User: The target is an antitoxin SocA-like Panacea domain-containing protein, possibly a single domain of it: MTTITDVAAYILQNNGTMSTMKLEKLCFYSQAQSLSKRGVPLFDEDFQAWRNGPVSPALFNLHRHLFLIHAGELDQFLPDGTPRLTDEEKTIIDVVCGQLASKTGNQLSERTHAEAPWRDARAGLSPADPCNRTIGKDSIARFYTANPVVR

The starting minibinder has 85 residues: GPTTVKLSDEELSKELERKLKIELKALEEPDLETPYSKIQVKIFVAINILENVLSTEELSKFKPKSVELIRDPETGLVKEIILFP

Co-folded model of the target and the binder:
Amino acid sequence: MTTITDVAAYILQNNGTMSTMKLEKLCFYSQAQSLSKRGVPLFDEDFQAWRNGPVSPALFNLHRHLFLIHAGELDQFLPDGTPRLTDEEKTIIDVVCGQLASKTGNQLSERTHAEAPWRDARAGLSPADPCNRTIGKDSIARFYTANPVVR
Amino acid sequence: GPTTVKLSDEELSKELERKLKIELKALEEPDLETPYSKIQVKIFVAINILENVLSTEELSKFKPKSVELIRDPETGLVKEIILFP
Repeated sequence: MTTITDVAAYILQNNGTMSTMKLEKLCFYSQAQSLSKRGVPLFDEDFQAWRNGPVSPALFNLHRHLFLIHAGELDQFLPDGTPRLTDEEKTIIDVVCGQLASKTGNQLSERTHAEAPWRDARAGLSPADPCNRTIGKDSIARFYTANPVVR
Repeated sequence: GPTTVKLSDEELSKELERKLKIELKALEEPDLETPYSKIQVKIFVAINILENVLSTEELSKFKPKSVELIRDPETGLVKEIILFP
């Protein structure tokens, strides 16, 4: 079963060095694309509505000591050192990264702040409040079905 | 050794817009029990700025353990970033 680590490692392999904030957002939008276009997740790991946008604790725990992450740095956490993805899964990720990988992590983070999945998970909180609430897969699927991740 | 990245005048103008966002996010911490140190927050800020001004190839050359942000004394904007390996 594909994990968020497989997806993140694949993104780094194909797009190169980036901020860890950008990596988290590209993983989020890849999941959003899968949930909205295929009705199934790329991976089971959830995102939480952190102050700088969606962050998956499973992925964060692998890069929390970094802020800039290079291709190959996650490969040590993969069973064979290589991301295990189907061609269909790669297509989902490539469509997202083809349009969004030119954005910075800050630009992607700001986009998530304006979108219902992150915003609704933070209901009742101020922008400065810490938050570990899960952004539900159903919320992600509904919003990005109506508001596509990429044009 | 240390590497210095200087921001151009055009980048300094755009830095004002980013400064407002970066200052809000410079207090960004993981929503976890162990917050980032001041050193880590500076690296976070620096990387966010550098991602806007450097290519992927240029970024790939860095693995900083600390940074210094050099600010214009008149504007308060970051004009140089020093990366320490």

Where does it sit?

Advisor: Every structure and every effect on binding here is computed from a prediction, with nothing measured. The binder's second helix lies against target S19, M21, K22, F67, L68 and T104. Its first helix and the following loop reach target W50, R51, F60 and R64, while its third helix and the next loop meet target G16 and H70.

User: What does the binder substitution F62→L do?

Advisor: This design is superior to the start by the score and becomes the current lead. The loop residue keeps its backbone hydrogen bond to target H70, and leucine also packs against target L68, suggesting that a branched aliphatic side chain fits better here. Elsewhere, binder T34 gains a hydrogen bond to target R51.

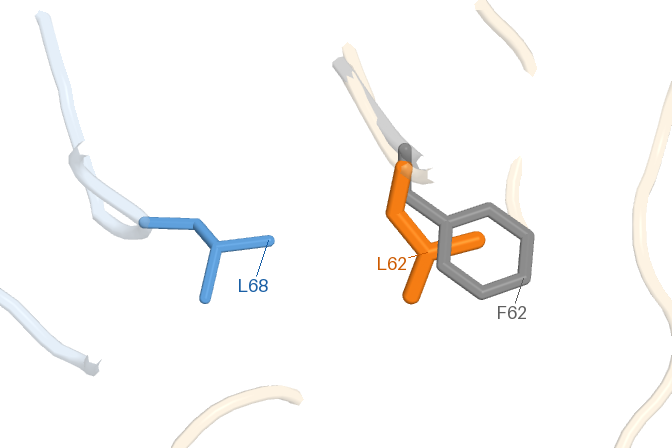
F62→L beside target L68, with the old side chain gray, the new one orange and target residues blue. Here and below, any dashes link polar atoms that lie close in one sampled model; a bond that most other predictions lack is treated as absent in the text.

User: Building on that, what about Y36→Q?

Advisor: It is far inferior by the score. Binder Y36, in a loop, rests against target F67, whereas the glutamine design cannot be placed reliably. A polar amide probably cannot replace the ring's broad packing surface.

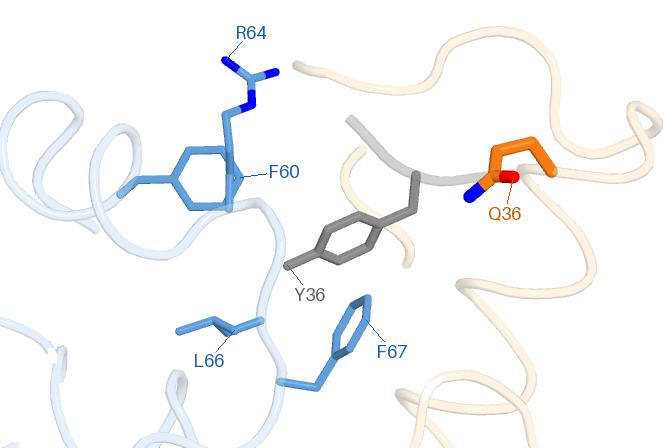
Y36→Q overlaid on the earlier pose, near target F60, R64 and F67.

User: And E23→M/Y36→P/S60→N?

Advisor: The score ranks it far inferior, with no dependable pose. In the current lead, first-helix E23 forms a salt bridge with target R51 and a hydrogen bond with target N52, Y36 meets target F67, and third-helix S60 grazes target T17 and H70. Losing tyrosine could suffice, but these effects are not separated.

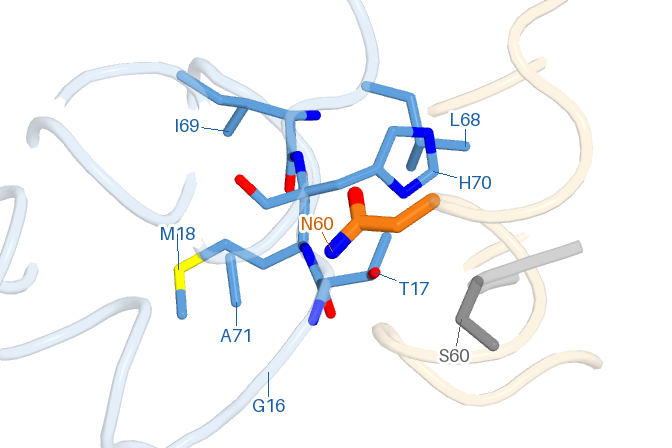
S60→N overlaid on the earlier pose, near target T17, L68 and H70.

User: How does E23→R/S60→N/K63→A fare?

Advisor: It is far inferior by the score, and the binder shifts. R23 gives up the salt bridge to target R51 and contacts target M21, N52, N106 and S109. N60 hydrogen-bonds to target T17 and H70, while A63 loses the loop lysine's light touch on H70. Binder D31 also loses its bridge to R51. New contacts need not make up for a disturbed arrangement.

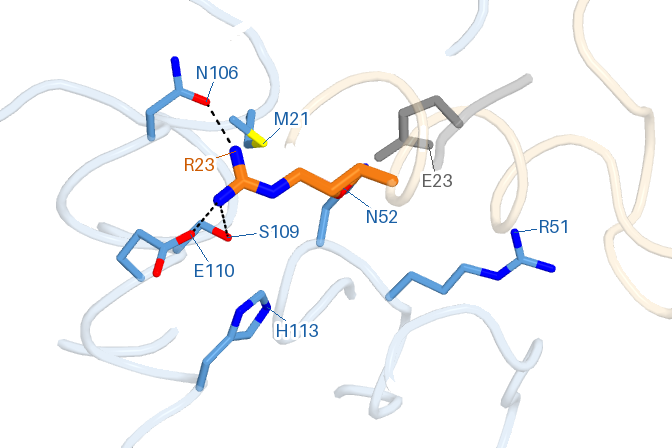
E23→R near target M21, R51, N52 and N106, with the old binder overlaid on the new pose.

User: What happens with E51→D?

Advisor: The design is far inferior by the score. Binder E51, on the second helix, hydrogen-bonds to the backbones of target S19 and G105 and to the S19 side chain, and packs against S19, K22 and T104. Aspartate leaves the placement uncertain. It keeps the charge but is one carbon shorter, so reach probably matters.

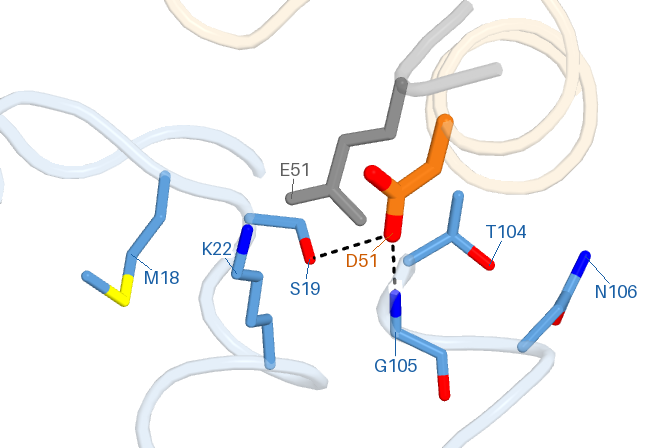
E51→D among target S19, K22, T104 and G105.

User: And F44→A?

Advisor: By the score, it is far inferior to the current lead. On the second helix, F44 spans target M21 and F67; alanine touches only F67, likely leaving this hydrophobic patch underfilled. Binder T34 also loses its hydrogen bond to target R51.

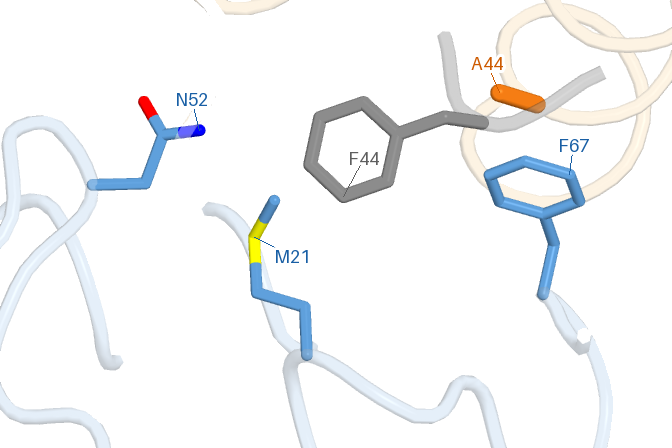
F44→A beside target M21, N52 and F67.

User: What does E33→H change?

Advisor: The score is about level, so the current lead stays. Loop residue E33 touches target P130. Histidine adds packing against target W50 and N132 and a hydrogen bond to the C131 backbone, while binder T34 loses its bond to target R51. The extra contacts bring no clear predicted gain.

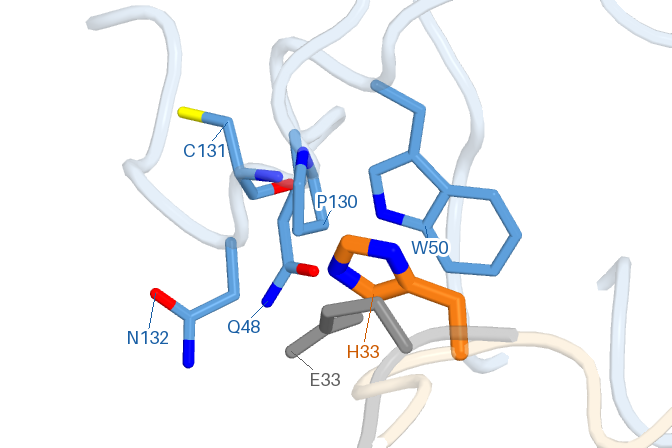
E33→H near target W50, P130, C131 and N132.

User: What about F44→L?

Advisor: This is far inferior by the score. Like alanine, leucine keeps target F67 but misses M21, and binder I47 also loses contact with F67. Hydrophobicity alone seems insufficient; the size and flat shape of the ring may both matter.

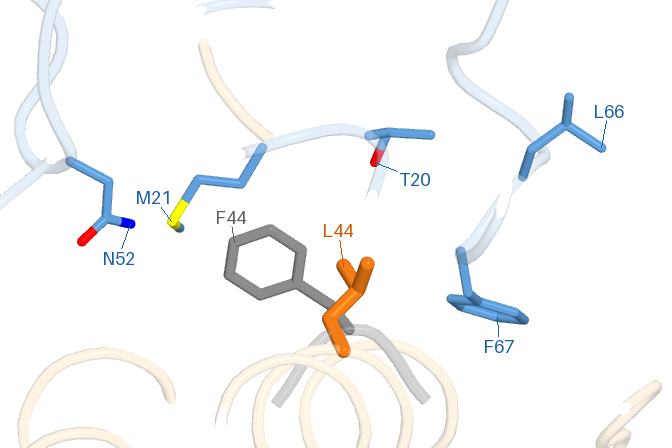
F44→L near target M21, L66 and F67.

User: How about N48→Q/E51→V/P64→I?

Advisor: It comes out far inferior by the score and has no trustworthy placement. In the current lead, second-helix N48 touches target M21 and makes a backbone hydrogen bond to N106, while loop residue P64 brushes target L68. Valine cannot supply the side-chain hydrogen bonds of E51, a plausible cause, though the other substitutions may contribute.

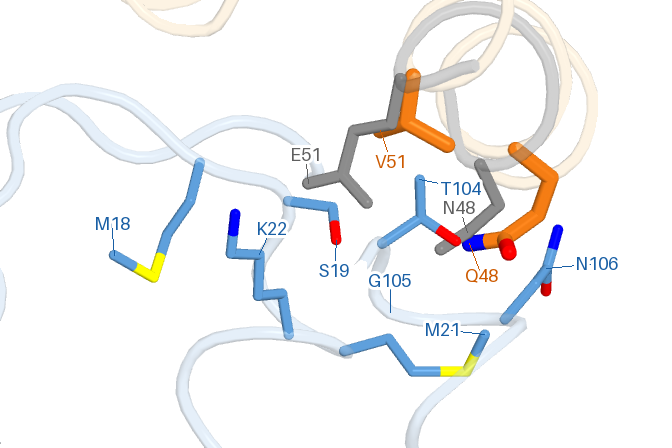
N48→Q/E51→V overlaid on the earlier pose, near target S19, M21, G105 and N106.

User: And Q40→D?

Advisor: The score puts it far inferior. Second-helix Q40 lies against target F67, and with aspartate the prediction settles on no reliable arrangement. A shorter, charged side chain is probably a poor neighbour for that nonpolar ring.

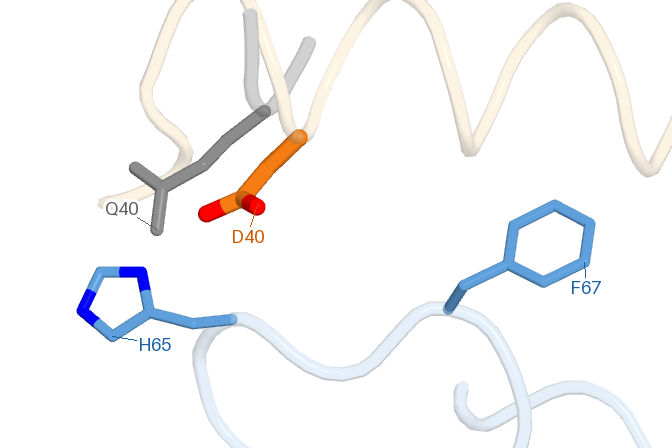
Q40→D beside target H65 and F67.

User: What does D31→K/I43→L/K63→R do?

Advisor: It is superior by the score, and all three substitutions enter the current lead. In the loop, K31 replaces a salt bridge to target R51 and contact with P130 with a like charge near R51, which looks unfavourable. Second-helix L43 packs against target F67, as isoleucine does. R63 turns a glancing contact with target H70 into packing and a hydrogen bond, and binder L59 gains target T17. These gains may outweigh the losses, but no single substitution can be credited.

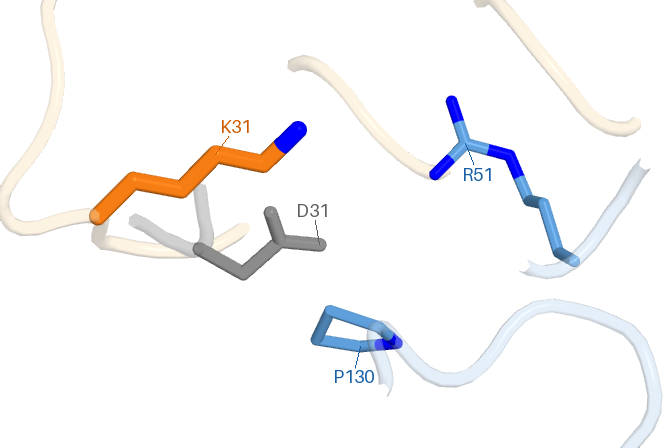
D31→K beside target R51 and P130.

User: From there, what about P64→L?

Advisor: The design is far inferior by the score. Proline only skims target L68, leucine has no consistent partner, and binder F44 loses target M21. So slight a direct contact explains little; proline's rigidity may help shape the loop.

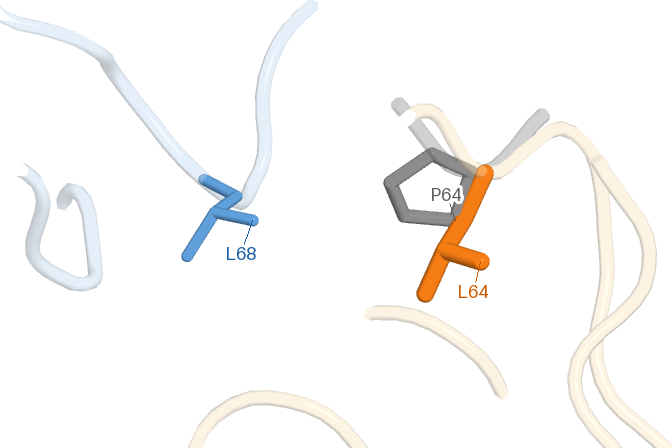
P64→L beside target L68.

User: And E51→N?

Advisor: Far inferior by the score, with the pose left uncertain. Asparagine is shorter than glutamate and uncharged, so it presumably cannot maintain the hydrogen bonds spanning target S19 and G105.

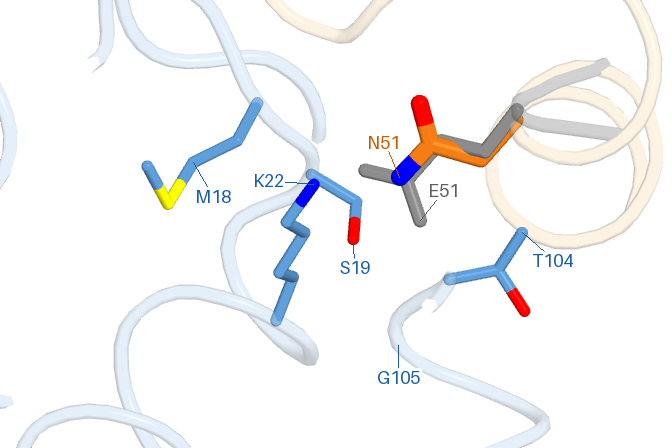
E51→N overlaid on the earlier pose, near target S19, K22, T104 and G105.

User: How does N48→I compare?

Advisor: It roughly ties by the score and is not carried forward. Isoleucine keeps the packing against target M21 but drops the hydrogen bonds to S19 and N106. Among other changes, binder L16 and I22 gain target N106 and R51 respectively, while binder F44 loses M21. The polar contacts of N48 thus seem replaceable, and losing the F44 contact with M21 is not always costly.

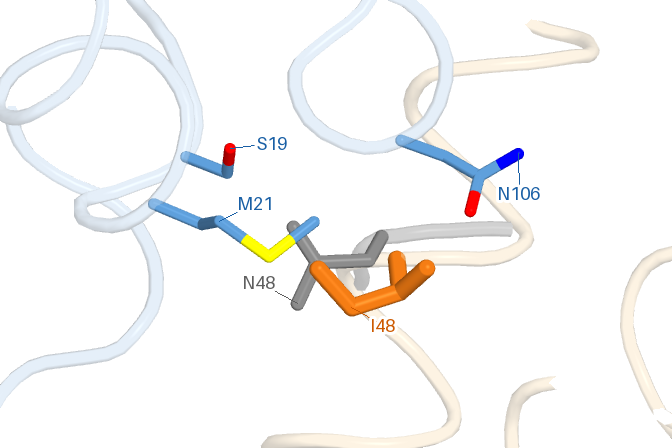
N48→I among target S19, M21 and N106.

User: What about L43→M/E51→R/L62→S?

Advisor: By the score it is far inferior, and no credible pose emerges. The current lead uses L43 against target F67 and the L62 backbone to bond with target H70. Arginine at 51 brings a bulky positive group where glutamate accepts hydrogen bonds beside target K22. That mismatch is a likely cause, though it is not isolated.

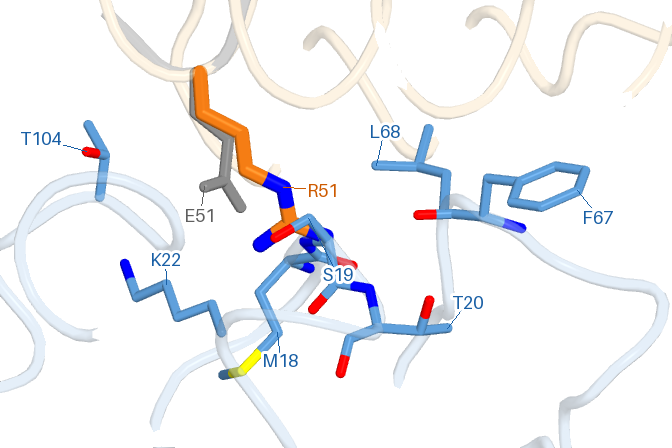
E51→R overlaid on the earlier pose, near target S19, K22 and T104.

User: And R18→K/E23→Y/Y36→E?

Advisor: This design is inferior by the score. On the first helix, K18 loses arginine's salt bridge to target E110, and Y23 keeps a hydrogen bond to target N52 but cannot form the bridge to R51. E36 gives up tyrosine's packing against target F60 and F67 and its bond to the R64 backbone. Any of these losses could contribute.

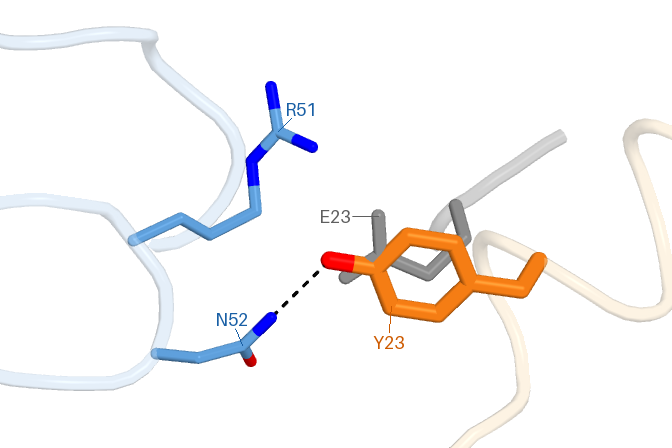
E23→Y beside target R51 and N52.

User: What does T56→S do?

Advisor: The score rates it inferior. Third-helix T56 sits against target G16, whereas serine hydrogen-bonds to the backbones of target N15 and T17. Binder K19 and N48 also lose contacts with target N106 and S19 respectively. Threonine's methyl group may provide a fit that the new bonds cannot replace.

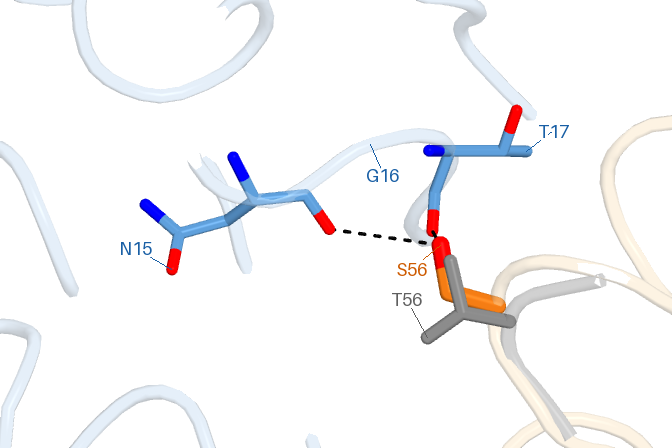
T56→S beside target N15, G16 and T17.

User: How about E29→I/E51→K/R63→E?

Advisor: It is far inferior by the score and cannot be positioned with confidence. Replacing first-helix E29 removes a like charge near target D129. However, the other substitutions reverse the charges of E51, which bonds to target S19 and G105, and R63, which bonds to target H70. Earlier designs make position 51 the main suspect.

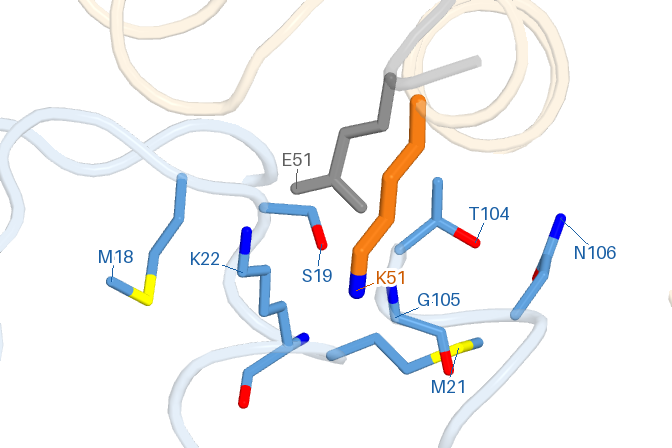
E51→K overlaid on the earlier pose, near target S19, K22, T104 and G105.

User: And P30→G?

Advisor: It is superior by the score and becomes the current lead. Neither residue at this loop position has a lasting target contact. Nearby, however, binder K31 gains a salt bridge to target D129 and packing against P130, and binder E33 reaches target R51, although binder N48 loses its backbone bond to target N106. Glycine's flexibility may let its neighbours settle against the target.

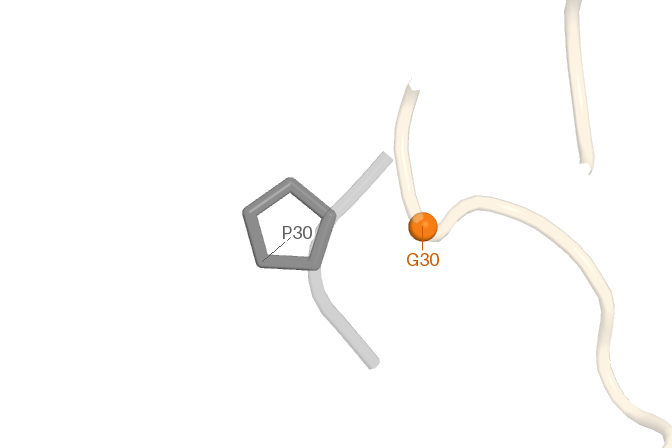
P30→G with the old binder overlaid on the new pose and no target residue close enough to draw.

User: Which design ranks highest overall?

Advisor: The one carrying P30→G/D31→K/I43→L/F62→L/K63→R. It is far superior to the start by the score, and its interface is predicted with confidence.

Its sequence is: GPTTVKLSDEELSKELERKLKIELKALEEGKLETPYSKIQVKLFVAINILENVLSTEELSKLRPKSVELIRDPETGLVKEIILFP

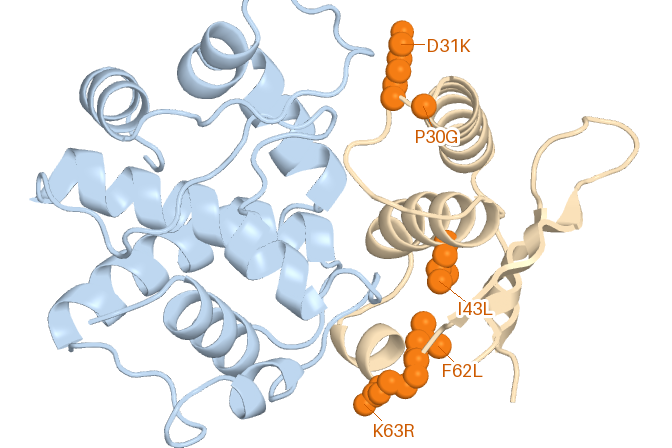
The whole final complex, with the target pale blue, the binder pale orange and side chains that differ from the start as orange spheres.

User: What does this target want from a binder?

Advisor: The predictions favor glutamate at binder position 51, apparently for the length and charge needed to link target S19 and G105. Around target F67, they favor aromatic Y36 and F44 with neutral Q40, accompanied by aliphatic residues at 43 and 47.

At one edge, they favor binder T56 against target G16, L62 near target L68, and proline at 64. At the other, they favor glycine at 30. The best design also pairs binder E23 with target R51, K31 with target D129, and R63 with target H70, though these binder positions vary only in combinations. Positions 33 and 48 tolerate histidine and isoleucine respectively.

For predicted binding, avoid shortening or replacing E51, removing the rings at 36 and 44, or introducing aspartate at 40, serine at 56 or leucine at 64. Added hydrogen bonds alone are a poor guide to which design the predictions favor.